Designing a minibinder against the YnfC family lipoprotein of Enterobacterales

Target sequence: MEYTLNSNGMIKDTFFLGSKVSEHIYDKESNFVRSVFLFEDKVLSKNEVTYADSHERPLDYKITNSSGSSDGFIATNSCEYSEQLVPKLCQLTVQKTDSPPSKPTEMTVSTKVEFY

Starting binder: QSNSFTLYFRVKGSPKEKKKALKRIKKRLKYINFFLTQALIAQMEEDGGGFSRNAIHFLEMMEDMAAKMEAEEEQ

This is the structural model for those sequences.
């Protein structure tokens, strides 16, 4: 598995067996904006990223997934931040948009910074 | 169905060095969080059988970044 980086050190393209399988697009502040997933140079799906406030809450985002033939899903991430704007506790939820009968997949990410 | 993941960073030094380390940690957390989210999305897209290669790829990248970040903090 290979990848390229943009000028800011963020992953730009990824490759599997010499073929591009994803592209990742960022804004001027290196926030994720869009991911595109490919097979044999054909776009299969896209993830679009929306921020409520990318400056103050850079990990509070919503990702809308779309593909040509299916409904897709929505991912959300929401965090509590320290006074230094370090995300201390984040809740990630991923759910298909076509059905409420199944529970969403959830993940909690905790970060602790110790000064000594 | 809930999972948890904990990241731990230890920082020492002058106030200037601590501020610089916090900036680096925030950048790495953004990167790690995005890859973890992308891995979960990729896994749900391929629920028709087996593990997604894209999900595995993103988890490997997340692990590499966490290891590099930990090494930098240890100096």

All structures and outcomes described here are computed predictions, plausible but not verified by experiment.

1. What happens when the starting binder, the first parent, takes T37->V in its first helix? The variant performs about the same in silico and is not kept. Threonine hydrogen-bonds to target Y61 and touches I63 and L92, while the similarly sized valine simply rests against Y61 and L92. The hydroxyl therefore seems dispensable.

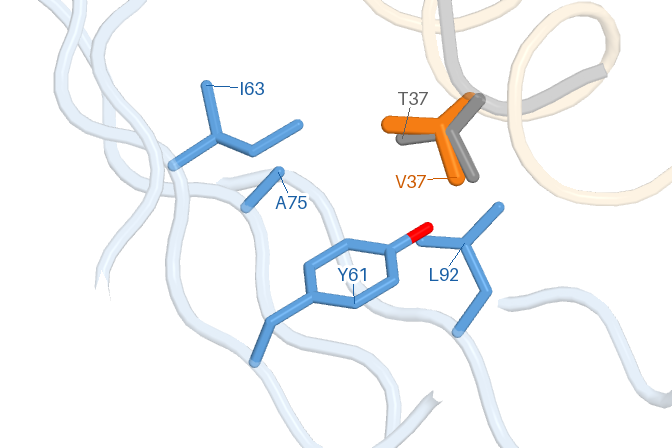
T37->V is shown with the old side chain in gray, the new one in orange, and target Y61, I63, A75 and L92 in blue. Dashes in these pictures mark polar contacts in a single prediction; the discussion ignores those that don't recur across predictions.

2. How does R10->K, in the binder's strand, fare? It ties with the parent in silico, so the parent stays. Lysine still lies against target Y116 but, despite its positive charge, loses arginine's salt bridge to E114.

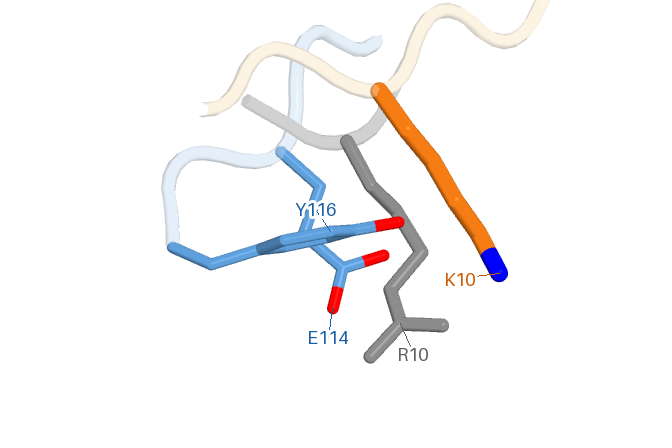
R10->K is shown beside target E114 and Y116.

3. What about R10->Y at the same position? Performance in silico is again level, and arginine is retained. Tyrosine leans on target E114 and Y116 without a charge pair. Together with step 2, this suggests that the salt bridge is not essential.

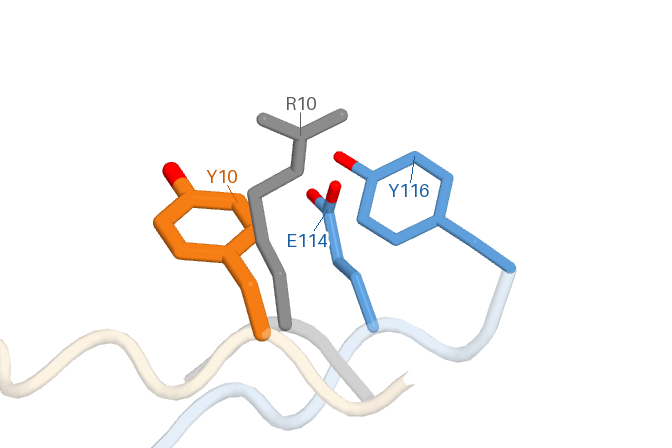
R10->Y is shown beside target E114 and Y116.

4. What comes of K26->I/T37->V/E45->N, in the first helix and the following loop? The combination matches the parent in silico and is set aside. Isoleucine keeps contact with target L85 but loses V86 and the hydrogen bond to the Q84 backbone. Valine behaves as in step 1, and asparagine lets go of target F73. New contacts from the binder's second helix to target Y3 and L5 may offset these losses.

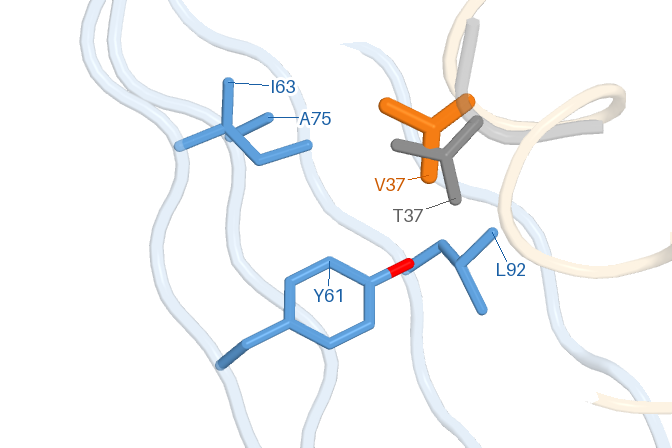
T37->V is shown among target Y61, I63, A75 and L92.

5. How does the design respond to N3->V, near the start of the strand? It holds even in silico, leaving the parent in place. Valine gives up contact with target M107, keeps the backbone pairing with T108 and adds pairing with E106. Such bonds need no particular side chain, which may explain the tolerance.

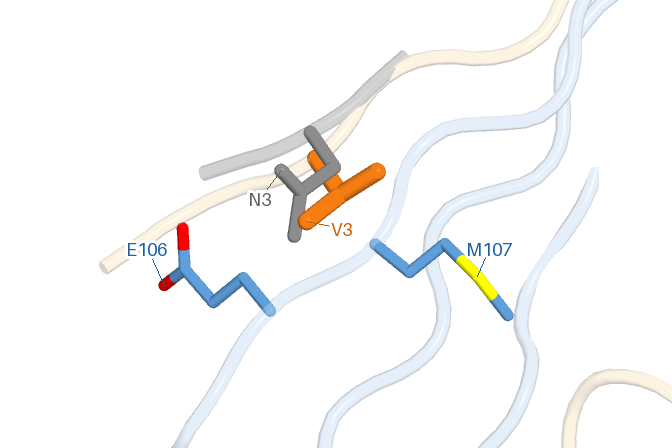
N3->V is shown next to target E106 and M107.

6. What does N33->F do in the middle of the first helix? It outperforms the parent in silico and becomes the new parent. Asparagine touches target L59 and hydrogen-bonds to Y61 and N77. Phenylalanine fits against these same residues and reaches C90 and V109, while its backbone hydrogen-bonds to Y61. The ring probably fills a largely nonpolar pocket that the small amide leaves partly empty.

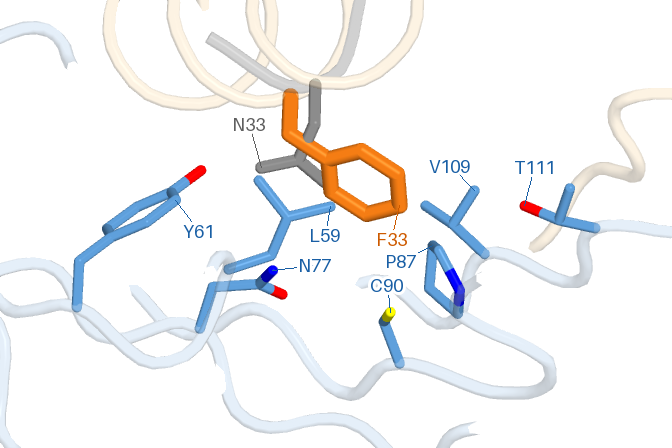
N33->F is shown among target L59, Y61, N77, P87, C90, V109 and T111.

7. What follows from L7->Y/F33->W/F58->W, spread over the strand and both helices? The result in silico is a draw, and none is adopted. Y7 preserves the backbone pairing and the contact with target V109. W33 has the same target neighbours as phenylalanine and hydrogen-bonds to N77, while W58 trades target F37 for T14 and H24. The pocket around binder position 33 appears to accept a larger ring, although opposing effects could be cancelling.

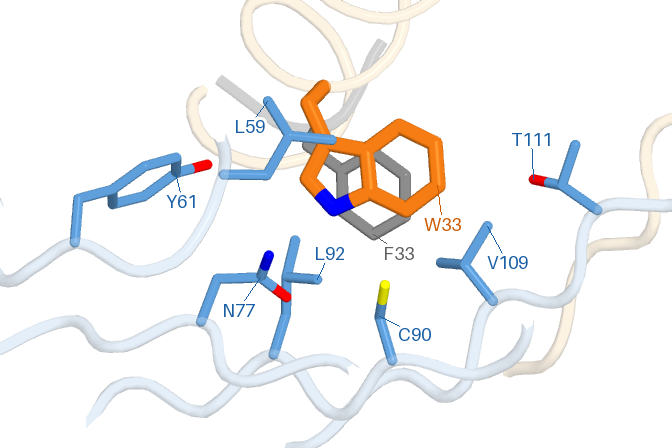
F33->W is shown among target L59, Y61, N77, C90, L92, V109 and T111.

8. What is the effect of S4->E in the strand? Little changes in silico, and the parent stands. Serine sits against target T108, which glutamate only grazes, so the added charge seems to find no partner.

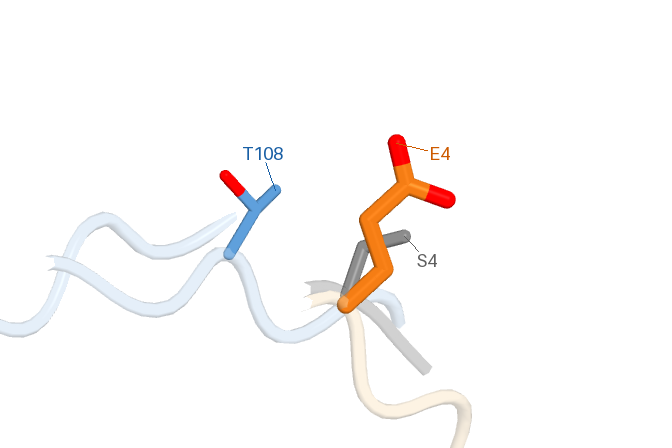
S4->E is shown beside target T108.

9. How does K68->L, late in the second helix, compare? It is on a par with the parent in silico and is dropped. Lysine lies against target Y3 and hydrogen-bonds to it, whereas leucine makes no lasting contact with the target. That interaction apparently contributes little.

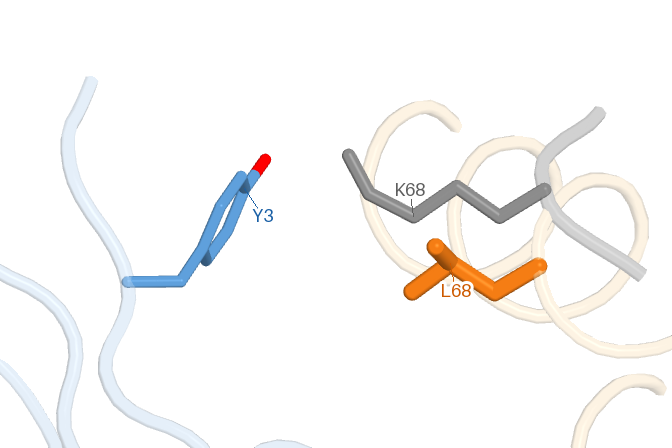
K68->L is shown with target Y3.

10. Where does F58->L, also in the second helix, leave the design? It stays level in silico, so phenylalanine remains. Both side chains contact target F37, suggesting that an aliphatic group can serve there about as well as a ring.

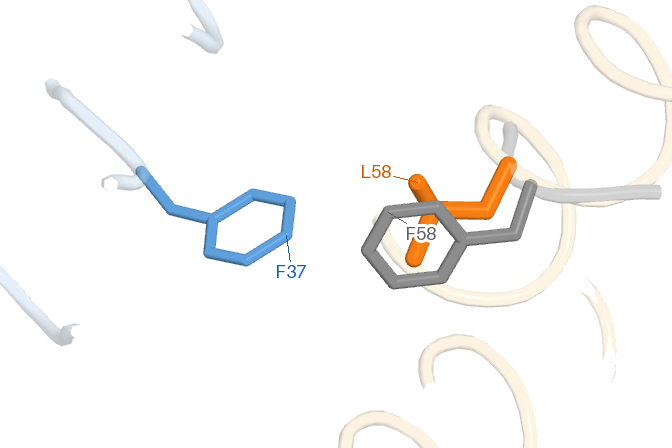
F58->L is shown beside target F37.

11. What results from L36->Q in the first helix? The variant neither outperforms nor underperforms the parent in silico and is not carried forward. Leucine touches target L92 and M107, while the polar glutamine retains only M107. The contact with L92 from this position appears expendable.

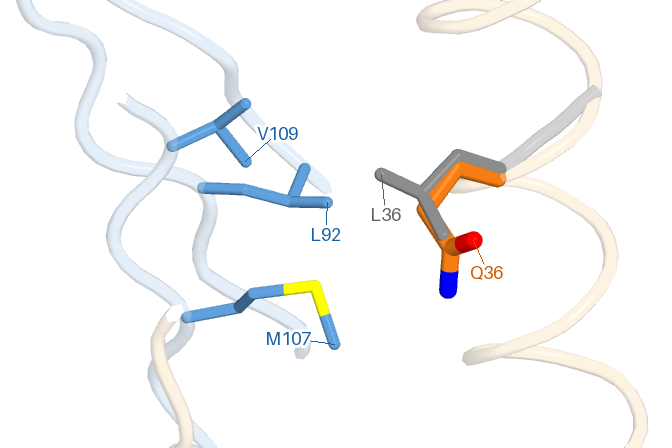
L36->Q is shown near target L92, M107 and V109.

12. How does F34->Y, in the same helix, turn out? In silico it outperforms the parent, which it replaces. The ring keeps its contacts with target F32, V49 and I63, and the added hydroxyl hydrogen-bonds to S35 and N47. The likely benefit is that tyrosine satisfies the polar edge of this site while preserving the nonpolar packing.

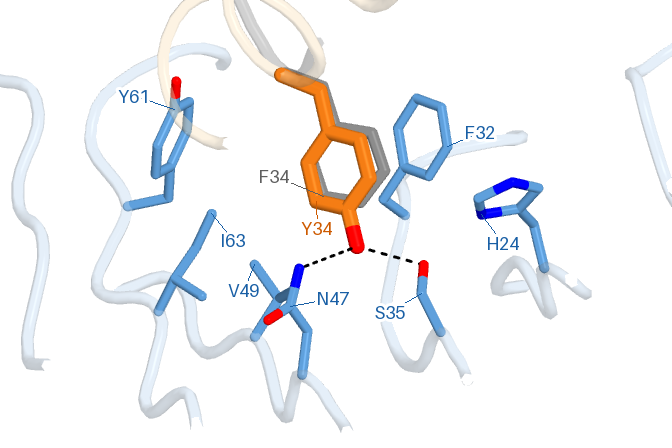
F34->Y is shown among target H24, F32, S35, N47, V49, Y61 and I63.

13. What happens with N3->K/L29->I/F58->W, in the strand, first helix and second helix respectively? This set underperforms the parent in silico and is discarded. K3 still pairs with the target backbone, I29 keeps target P87 but loses T111, and W58 touches target H24 as well as F37. Elsewhere, binder F33 loses its packing against target Y61, binder Y34 its hydrogen bond to N47, and binder L36 its contact with L92. The first helix may be seated less well, but no single mutation can be blamed.

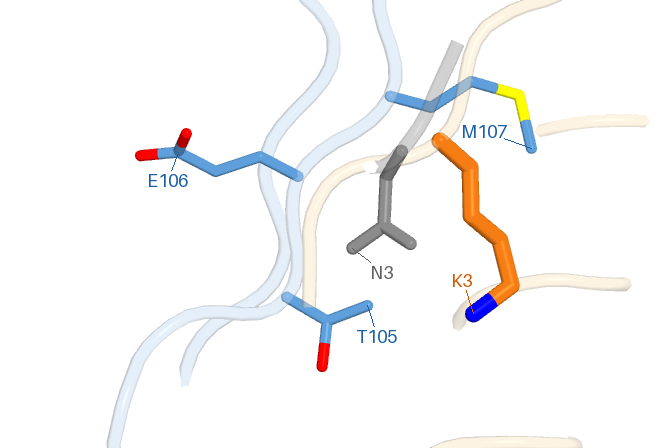
N3->K is shown near target T105, E106 and M107.

14. What does S4->E do now that the parent carries Y34? Once more it makes no clear difference in silico, and serine stays. Serine only brushes target M107 and T108, and glutamate only T108, consistent with a side chain at the margin of the interface.

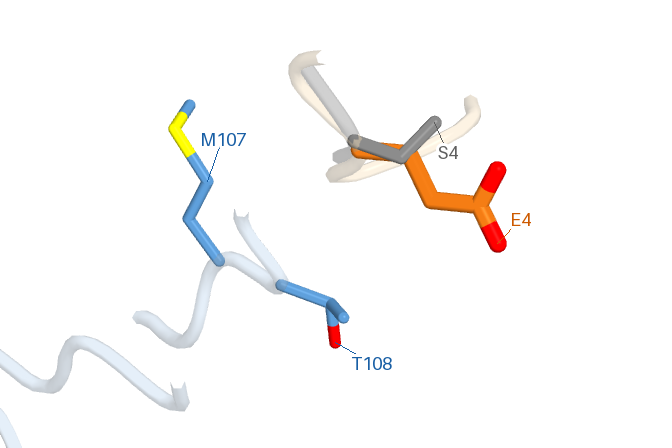
S4->E is shown near target M107 and T108.

15. How does V11->I, toward the end of the strand, perform? It comes out even in silico and is not retained. Isoleucine keeps the backbone bonds to target E114 and Y116 and the contact with F115, and also reaches V113. The extra methyl group seems to fit without bringing a net benefit.

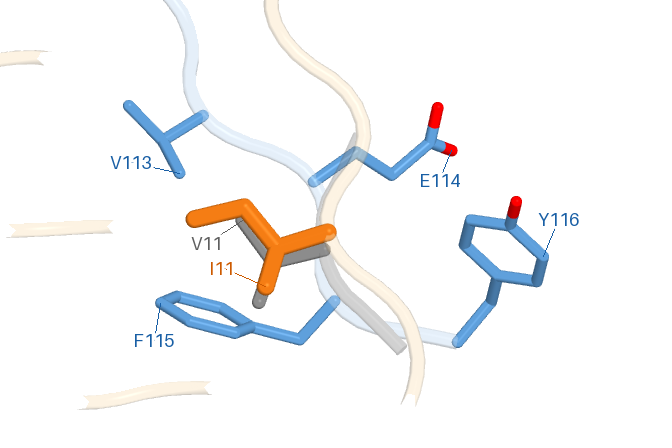
V11->I is shown alongside target V113, E114, F115 and Y116.

16. What comes of S4->E/N54->I/F58->E, in the strand and second helix? The combination outperforms the parent in silico and is kept. E4 again scarcely meets target T108. I54 settles against target F37, where asparagine has no stable contact, and E58 leaves F37 to hydrogen-bond with target T14, S22 and H24. Binder F35 also gains contact with F37, and binder F51 with target S45. Since S4->E alone is neutral, the gain probably comes from the second helix, which now engages a polar patch while still covering F37. The contributions of I54 and E58 cannot be separated.

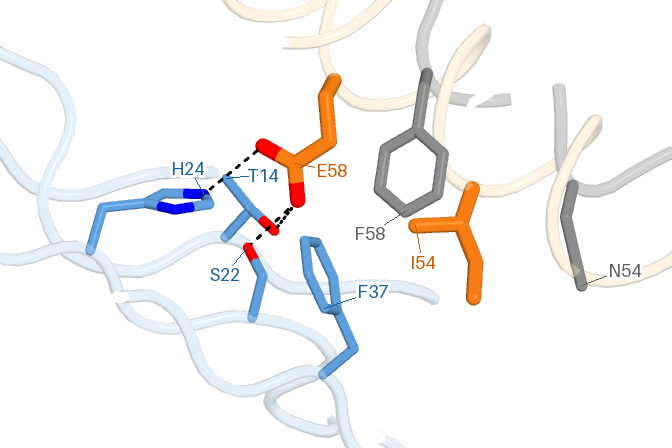
F58->E and N54->I are shown with target T14, S22, H24 and F37.

The best design carries S4->E/N33->F/F34->Y/N54->I/F58->E, from steps 6, 12 and 16. It outperforms the starting binder in silico by a wide margin, and its interface is predicted with confidence.

Final binder: QSNEFTLYFRVKGSPKEKKKALKRIKKRLKYIFYFLTQALIAQMEEDGGGFSRIAIHELEMMEDMAAKMEAEEEQ

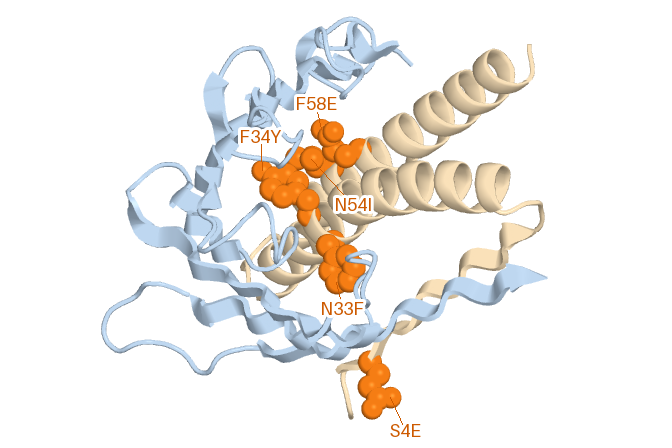
The whole final complex is shown with the target in pale blue, the binder in pale orange, and the side chains that differ from the start as orange spheres.

The predictions favor a binder whose strand pairs, through the backbone of residues 3, 5, 7, 9 and 11, with the target strand from T108 to Y116. The single mutations tried at binder positions 3, 4, 10 and 11 are tolerated but bring no gain. The clearest gains in predicted binding lie in the first helix. Position 33 suits an aromatic ring that fills the pocket of target L59, Y61, N77, C90 and V109, and position 34 suits a tyrosine that reaches target S35 and N47. Binder L40, I41 and M44 extend the nonpolar face over target V94, though they are not varied here. In the second helix, the predictions favor a nonpolar residue at 54 against target F37 together with glutamate at 58 facing target T14, S22 and H24.

The changes to avoid appear to be those that loosen the contacts of binder positions 29, 33 and 34, as the combination N3->K/L29->I/F58->W does. Neither combination containing tryptophan improves on its parent, so the predictions favor matching each patch's chemistry over simply adding bulk.